Student: The target is a cupin domain-containing protein from Streptomycetaceae: MADSHKQTGSTEPDGSERSDRLDRLDRLDRSDGSQEPDGTPGPDLSGDGVAVEALLREAGADAAGALWRLTGTERQLDANVVRLRPGAAVAAHVEPDLDVLVLGLAGQGTLRCAGVEHTLEPGALRLLPHGAERAVAAGAEGVVYLTVHRRRPGLAVRPRP

The starting nanobody, numbered sequentially along its chain, is: QVQLQESGGGLVQAGGSLRLSCAASGSILSENSVGWYRQAPGKEREFVAGISRGGGTNYADSVKGRFTISRDNAKNTVYLQMNSLKPEDTAVYYCAVITIFDEDDWRPEDIIVDYWGQGTQVTVSS

Backbone model:
């Protein structure tokens, strides 16, 4: 089972079962909406999972907002992959009810939380506590980040007419 | 550089009305969602009203029923009609090109400001 298993790392007939597992995982990744004959494949804008590198590679240069959103009728979390164009921002606001995790994915920006500025960049992970004022500003190349929080309760607790 | 120009601000007595206009060269206002924000002295900018590309609108609770956002695509112009003005409406008002990723629930974290206007002062005297 040494590193000399297939010295060039390719094409052993005995590896067909392992290729099948990789193919199944690759097909699960293709749930992100790749390869439609009648149109340009776009990023998967929702689902229960996404390959983030593929999402960012396939998104157009001008794509902004929620590139991907977690869905599911039984989900307990909300999550979004968000892109801000260069110089774009999410204006200051307060979330009174939900703690939010933020993870930088690409580019660079700033995240202000409770008056403290932090660099938002790939790998930067930060909790935004409920009640804290927060804002996000993209840098010169834009920024992409993930948000995660518990599923929001419905705003309309009254029946509509 | 995109330049958004607000106009229509000024001094008005409480209970009065103003109509703000936001104009830009080209088609940027007709092709995008647009919002109005305001900033009172010593405060952060806050969302006031927005209109999506499809014409859906949303308002901050503090202005619902008093303010109306509208769009004239032929003139590439967005308006904010402000009625029943109160002293607490005193602020610099900014139009903005925005991106909205949940039009069913216009939460502040779901609104991205892509470009700001220059601002126009509204002062409401008591």
């Amino acid at each position: 089972m040494a590193d000399s298993h297939k010295q060039t790392g390719s094409t052993e007939p005995d590896g067909s079962e392992r290729s099948d597992r990789l193919d199944r995982l690759d097909r699960l990744d293709r749930s992100d909406g790749s390869q439609e004959p009648d149109g340009t494949p776009g990023p998967d804008l929702s689902g229960d999972g996404v390959a983030v590198e593929a999402l960012l590679r396939e998104a157009g240069a001008d794509a902004a907002g929620a590139l991907w959103r977690l869905t599911g009728t039984e989900r307990q979390l909300d999550a979004n992959v968000v892109r801000l164009r260069p110089g774009a921002a999410v204006a200051a606001h307060v979330e009174p009810d939900l703690d939010v995790l933020v993870l930088g994915l690409a580019g660079q920006g700033t995240l202000r939380c409770a008056g403290v500025e932090h660099t938002l960049e790939p790998g930067a992970l930060r909790l935004l506590p409920h009640g804290a004022e927060r804002a996000v500003a993209a840098g010169a190349e834009g920024v992409v980040y993930l948000t995660v929080h518990r599923r929001r309760p419905g705003l309309a607790v009254r029946p509509r007419p | 550089q995109v330049q958004l120009q607000e106009s229509g601000g000024g001094l008005v007595q409480a209970g009065g009305s103003l109509r703000l206009s936001c104009a830009a060269s080209g088609s940027i206002l007709s092709e995008n969602s647009v919002g109005w924000y305001r900033q009172a002295p010593g405060k952060e900018r806050e969302f006031v009203a927005g209109i999506s590309r499809g014409g859906g609108t949303n308002y901050a609770d503090s202005v619902k029923g008093r303010f109306t956002i509208s769009r004239d695509n032929a003139k590439n112009t967005v308006y904010l009609q402000m009625n029943s003005l109160k002293p607490e409406d005193t602020a610099v008002y900014y139009c903005a090109v925005i991106t909205i990723f949940d039009e069913d629930d216009w939460r502040p974290e779901d609104i991205i400001v892509d470009y700001w206007g220059q601002g126009t002062q509204v002062t409401v005297s008591s």

Tutor: Every structure and binding outcome here comes from prediction, not measurement.

Student: Is R107T in the binder's CDR3 expected to enhance or reduce affinity?

Tutor: It is expected to reduce it greatly. Arg107 rests against the target's Arg152 despite their shared positive charge, and with threonine no reliable binding pose emerges. Removing the repulsion may not compensate for losing a long side chain.

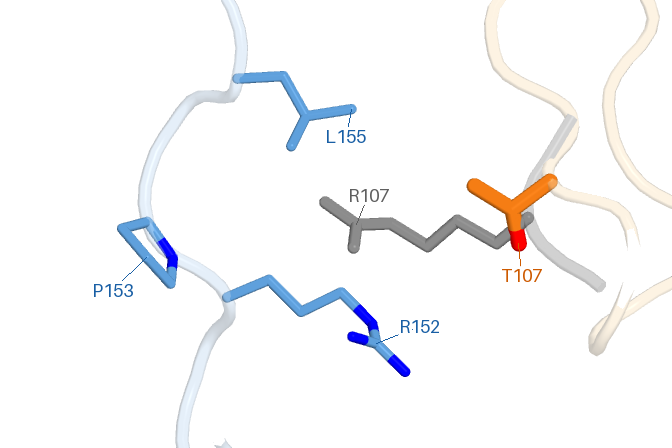
R107T near target Arg152, Pro153 and Leu155, with the old side chain gray, the new one orange and target residues blue. These views use one predicted model apiece and draw its polar contacts as dashes; only those that persist from model to model count as bonds in the text.

Student: Does S52T/I100V/D114L bring about stronger binding than the start?

Tutor: No, predicted binding weakens sharply. Ser52 in CDR2 and Ile100 in CDR3 have no consistent target contact, whereas Asp114 in CDR3 forms a salt bridge with target Arg85. Leucine cannot keep that pairing, making it the main suspect, though it is not tested alone.

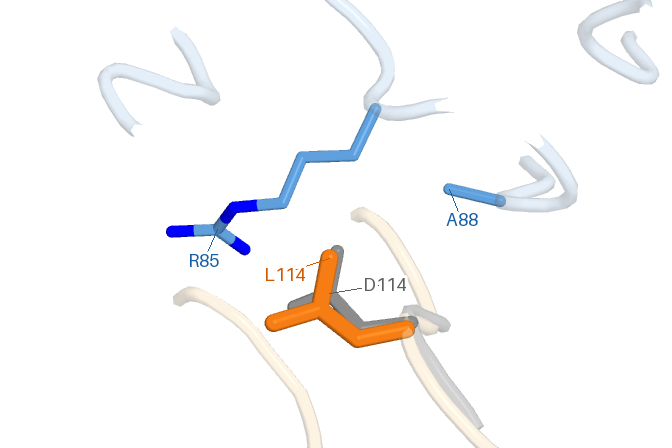
D114L near target Arg85 and Ala88.

Student: Is R107W/I112M/V113F likely to strengthen binding?

Tutor: No, it probably weakens it severely. In the start, Arg107 meets target Arg152, Ile112 lies against target Leu84, and Val113 shares a backbone hydrogen bond with target Ala89. The mutant cannot be placed dependably, and the effects of these CDR3 replacements cannot be separated.

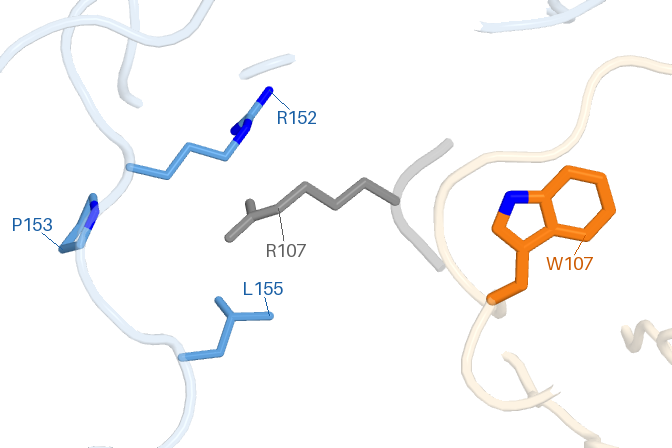
R107W beside target Arg152, Pro153 and Leu155.

Student: Gain, loss or no change from I112V?

Tutor: A large predicted loss. Valine keeps isoleucine's branching and hydrophobicity but is one carbon smaller. With the pose now uncertain, the inference is that packing against target Leu84 needs that extra reach.

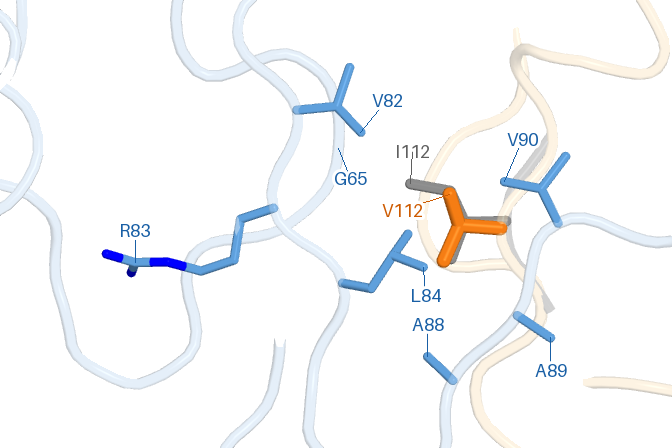
I112V among target Gly65, Val82, Leu84 and Val90.

Student: Should P108Y raise or lower affinity?

Tutor: It is expected to lower it greatly. Pro108 sits against target His93, and tyrosine yields no convincing alternative arrangement. Proline's compact ring may both fit this spot and hold CDR3 in shape.

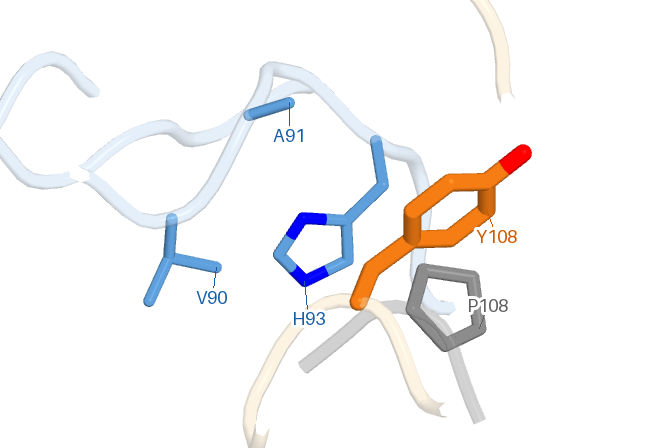
P108Y near target Val90, Ala91 and His93.

Student: Does D102N/D105L/I112V bind more strongly than the start?

Tutor: No, modelled binding is far weaker. Asparagine removes the charge that pairs Asp102 with target Arg69, while Asp105 only grazes target Leu155 to begin with. Since I112V is damaging alone, this says little about the other replacements.

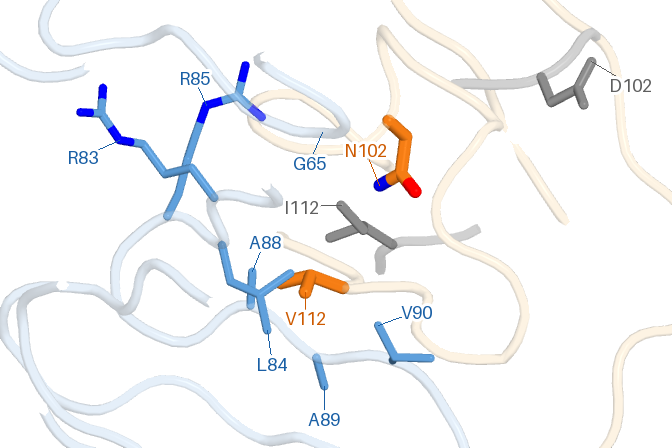
I112V and D102N, with target Gly65, Leu84 and Arg85.

Student: Is D102E/D105I/D114Q likely to tighten binding?

Tutor: No, it probably loosens it drastically. Glutamate lengthens the acid facing target Arg69, isoleucine puts a hydrophobic group near target Leu155, and glutamine neutralizes the partner of target Arg85. Losing that last salt bridge is a plausible cause, but there is no trustworthy pose to check.

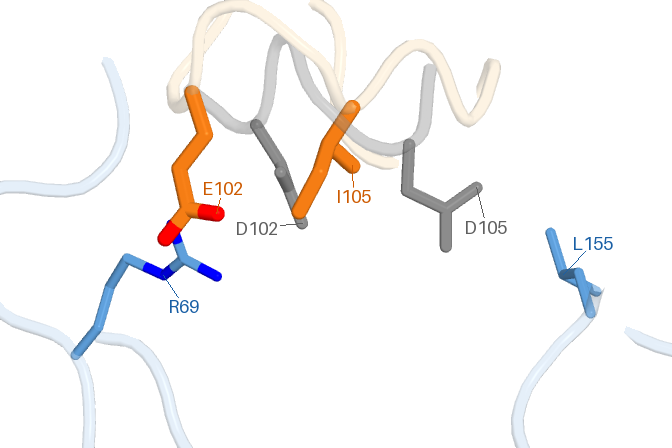
D102E and D105I with target Arg69 and Leu155.

Student: Gain, loss or no change from F101I/D102Y/D114W?

Tutor: A heavy computed loss. Phe101 nestles against target Gly65, Ala66, Arg69 and Val82. This mutant gives up that ring along with the acids that pair with target Arg69 and Arg85, and any of these could matter.

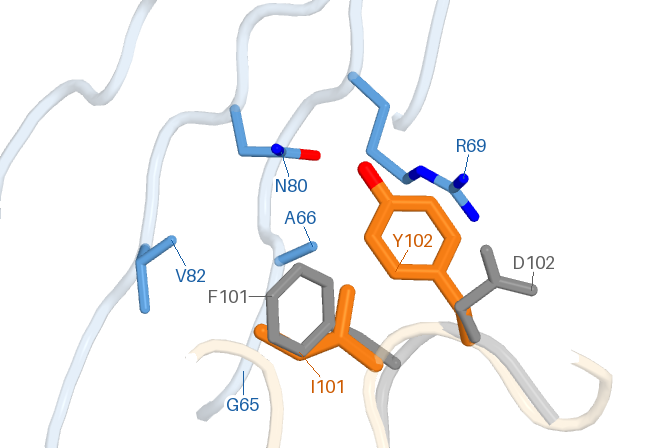
F101I and D102Y near target Gly65, Ala66, Arg69 and Val82.

Student: Is D102N/V113W expected to enhance or reduce affinity?

Tutor: Expected to reduce it, by a wide margin. Asp102 loses its charge opposite target Arg69, and a bulky ring arrives where the binder's backbone bonds to target Ala89. This pairing cannot tell us which is responsible.

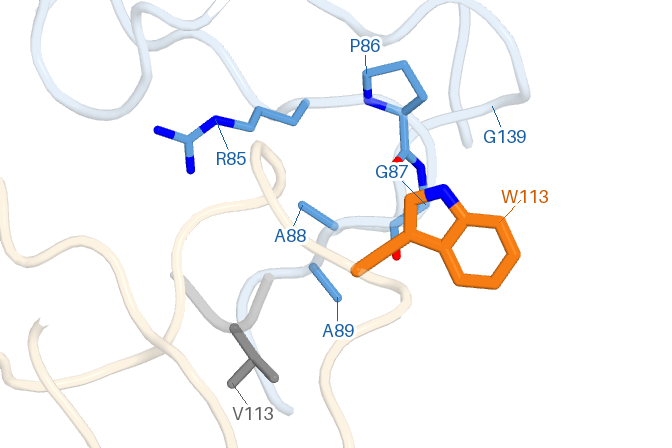
V113W near target Arg85, Gly87, Ala88 and Ala89.

Student: Does V113W alone give stronger binding than the start?

Tutor: No, predicted binding falls steeply, so tryptophan suffices to explain the previous loss. Although Val113 bonds to target Ala89 through its backbone, a much larger side chain may stop the two backbones from lining up.

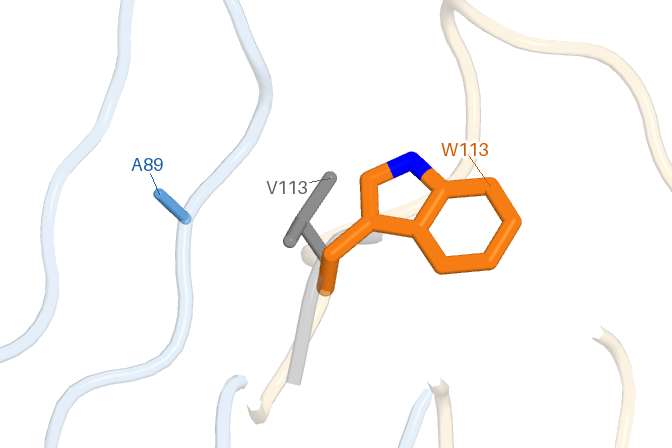
V113W beside target Ala89.

Student: Is T99S/R107Y likely to strengthen binding?

Tutor: Yes, likely, and this becomes the best design so far. The pose shifts, and Thr99's hydrogen bond to target Arg85 fades to a glancing contact from serine. Tyr107 still packs against target Arg152, now without like-charge repulsion. A neutral aromatic ring suits arginine's flat charged group, so tyrosine plausibly helps, though the replacements are not separated. Both carry forward.

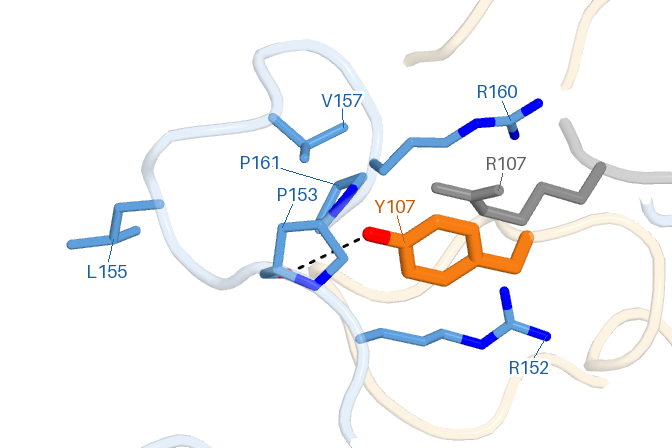
R107Y with target Arg152, Pro153 and Leu155.

Student: Gain, loss or no change from adding E31W?

Tutor: A large predicted loss against the T99S/R107Y design. Glu31 in CDR1 has no regular partner on the target, and the mutant has no settled pose, so the contacts do not explain this.

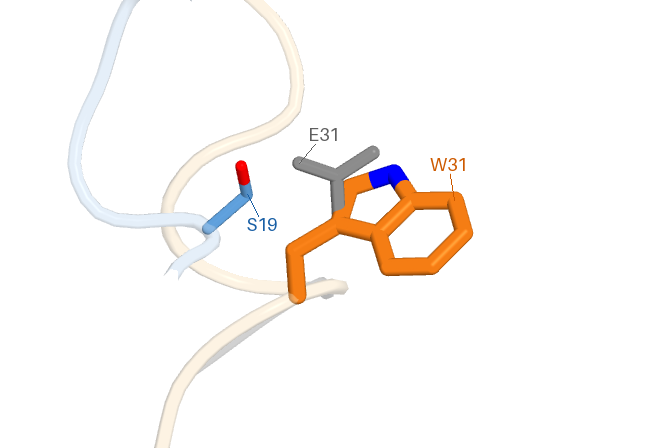
E31W near target Ser19.

Student: Should Y107H raise or lower affinity?

Tutor: It is expected to lower it sharply. Histidine is also aromatic, but its smaller, more polar ring may cover target Arg152 less well. Together with the threonine result, this suggests that contact area matters beyond merely removing arginine's charge.

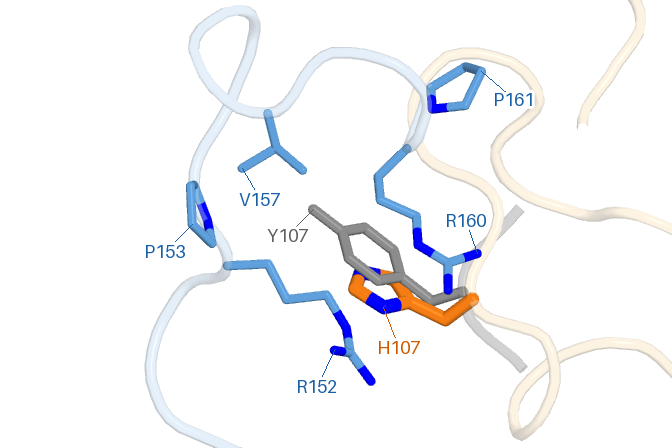
Y107H beside target Arg152, Pro153 and Val157.

Student: Does D102S/Y107Q/I111L bind more strongly than the best design so far?

Tutor: No, computed binding is much weaker. The acid facing target Arg69 and the ring against target Arg152 both go, while Ile111 only brushes target Ala89 and Val90 beforehand. Losing tyrosine is a reasonable suspect given Y107H, but is not isolated here.

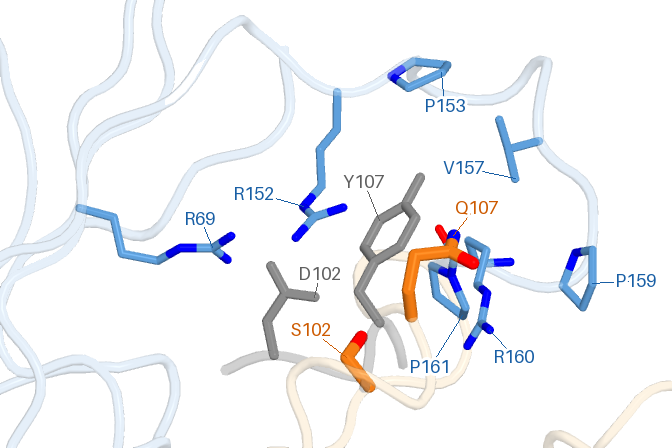
D102S and Y107Q with target Arg69, Arg152 and Pro153.

Student: Is D114E likely to strengthen binding?

Tutor: Yes, that is the prediction, and it joins T99S/R107Y in the best design so far. Glutamate keeps the salt bridge with target Arg85 as the pose adjusts. Its extra methylene may let the charges meet more comfortably.

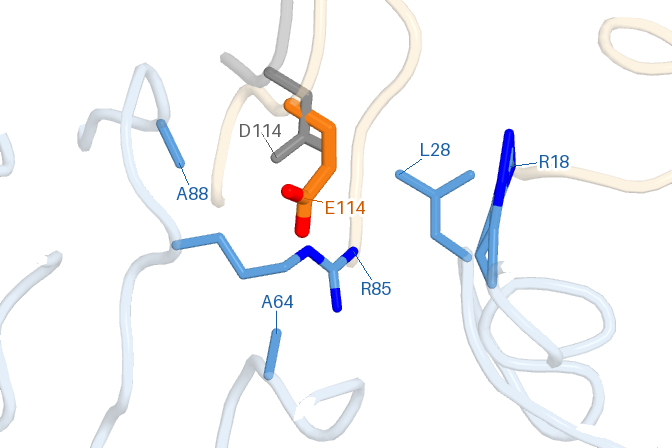
D114E near target Ala64, Arg85 and Ala88.

Student: Gain, loss or no change from S99T/I100L/D102L?

Tutor: A predicted gain, and all three are kept. Ser99 has no steady contact by now, while the restored threonine lightly touches target Gly65 and Arg85. Leu100 drops isoleucine's faint contact with target Pro37. Leu102 trades the salt bridge with target Arg69 for packing, perhaps along that arginine's hydrocarbon stem. The pose moves, separating binder Tyr37 from target Ala91 and binder Phe101 from target Arg69. No single replacement can take the credit.

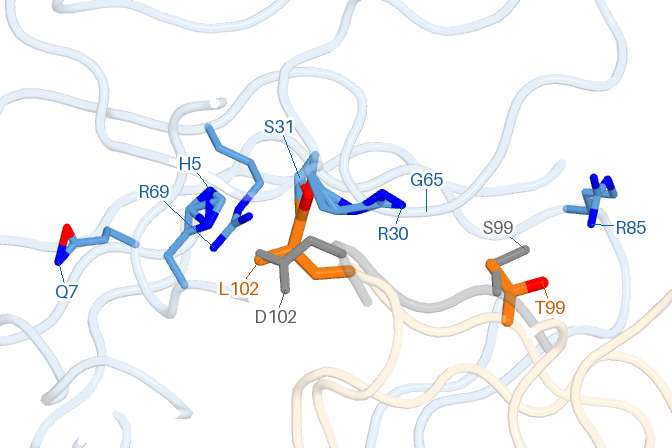
D102L and S99T with target Gly65, Arg69 and Arg85.

Student: Which design is best overall?

Tutor: That last mutant, predicted to bind far better than the start, with a confidently modelled interface. Its net replacements are I100L/D102L/R107Y/D114E, giving: QVQLQESGGGLVQAGGSLRLSCAASGSILSENSVGWYRQAPGKEREFVAGISRGGGTNYADSVKGRFTISRDNAKNTVYLQMNSLKPEDTAVYYCAVITLFLEDDWYPEDIIVEYWGQGTQVTVSS

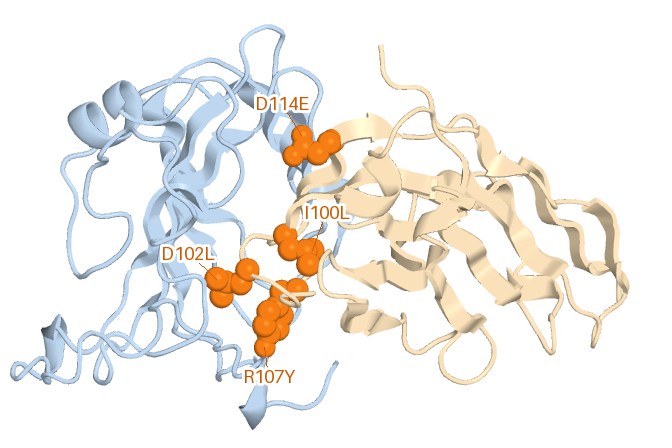
The final complex, with the target pale blue, the binder pale orange and side chains differing from the start as orange spheres.

Student: What does this target want from a binder?

Tutor: The predictions favor a CDR3 that meets the target's arginines in different ways. Target Arg85 suits an acid at binder position 114, with glutamate preferred to aspartate. Target Arg152 takes packing from Tyr107, which also reaches target Leu155, and a salt bridge from Glu109, which also hydrogen-bonds to target His149. Target Arg69 accepts Leu102, at least alongside Thr99 and Leu100, so an arginine need not always face an acid. Outside CDR3, framework Glu44 pairs with target Arg112 and lies against target Ala92, despite the like charge of target Glu133 nearby. Binder Glu44 and Glu109 are never varied, so their importance is inferred from contacts alone.

Elsewhere the predictions favor closely fitting nonpolar side chains: Phe101 against target Ala66, Asn80 and Val82, Pro108 against target His93, and Ile112 against target Gly65 and Leu84, with Val113 keeping its backbone bond to target Ala89. In the binder, they argue against trimming Ile112 to valine, putting bulky aromatics at 108 or 113, using threonine or histidine at 107, or placing tryptophan at 31. Removing the charge at 114 also looks unfavorable, although that evidence comes only from combined replacements.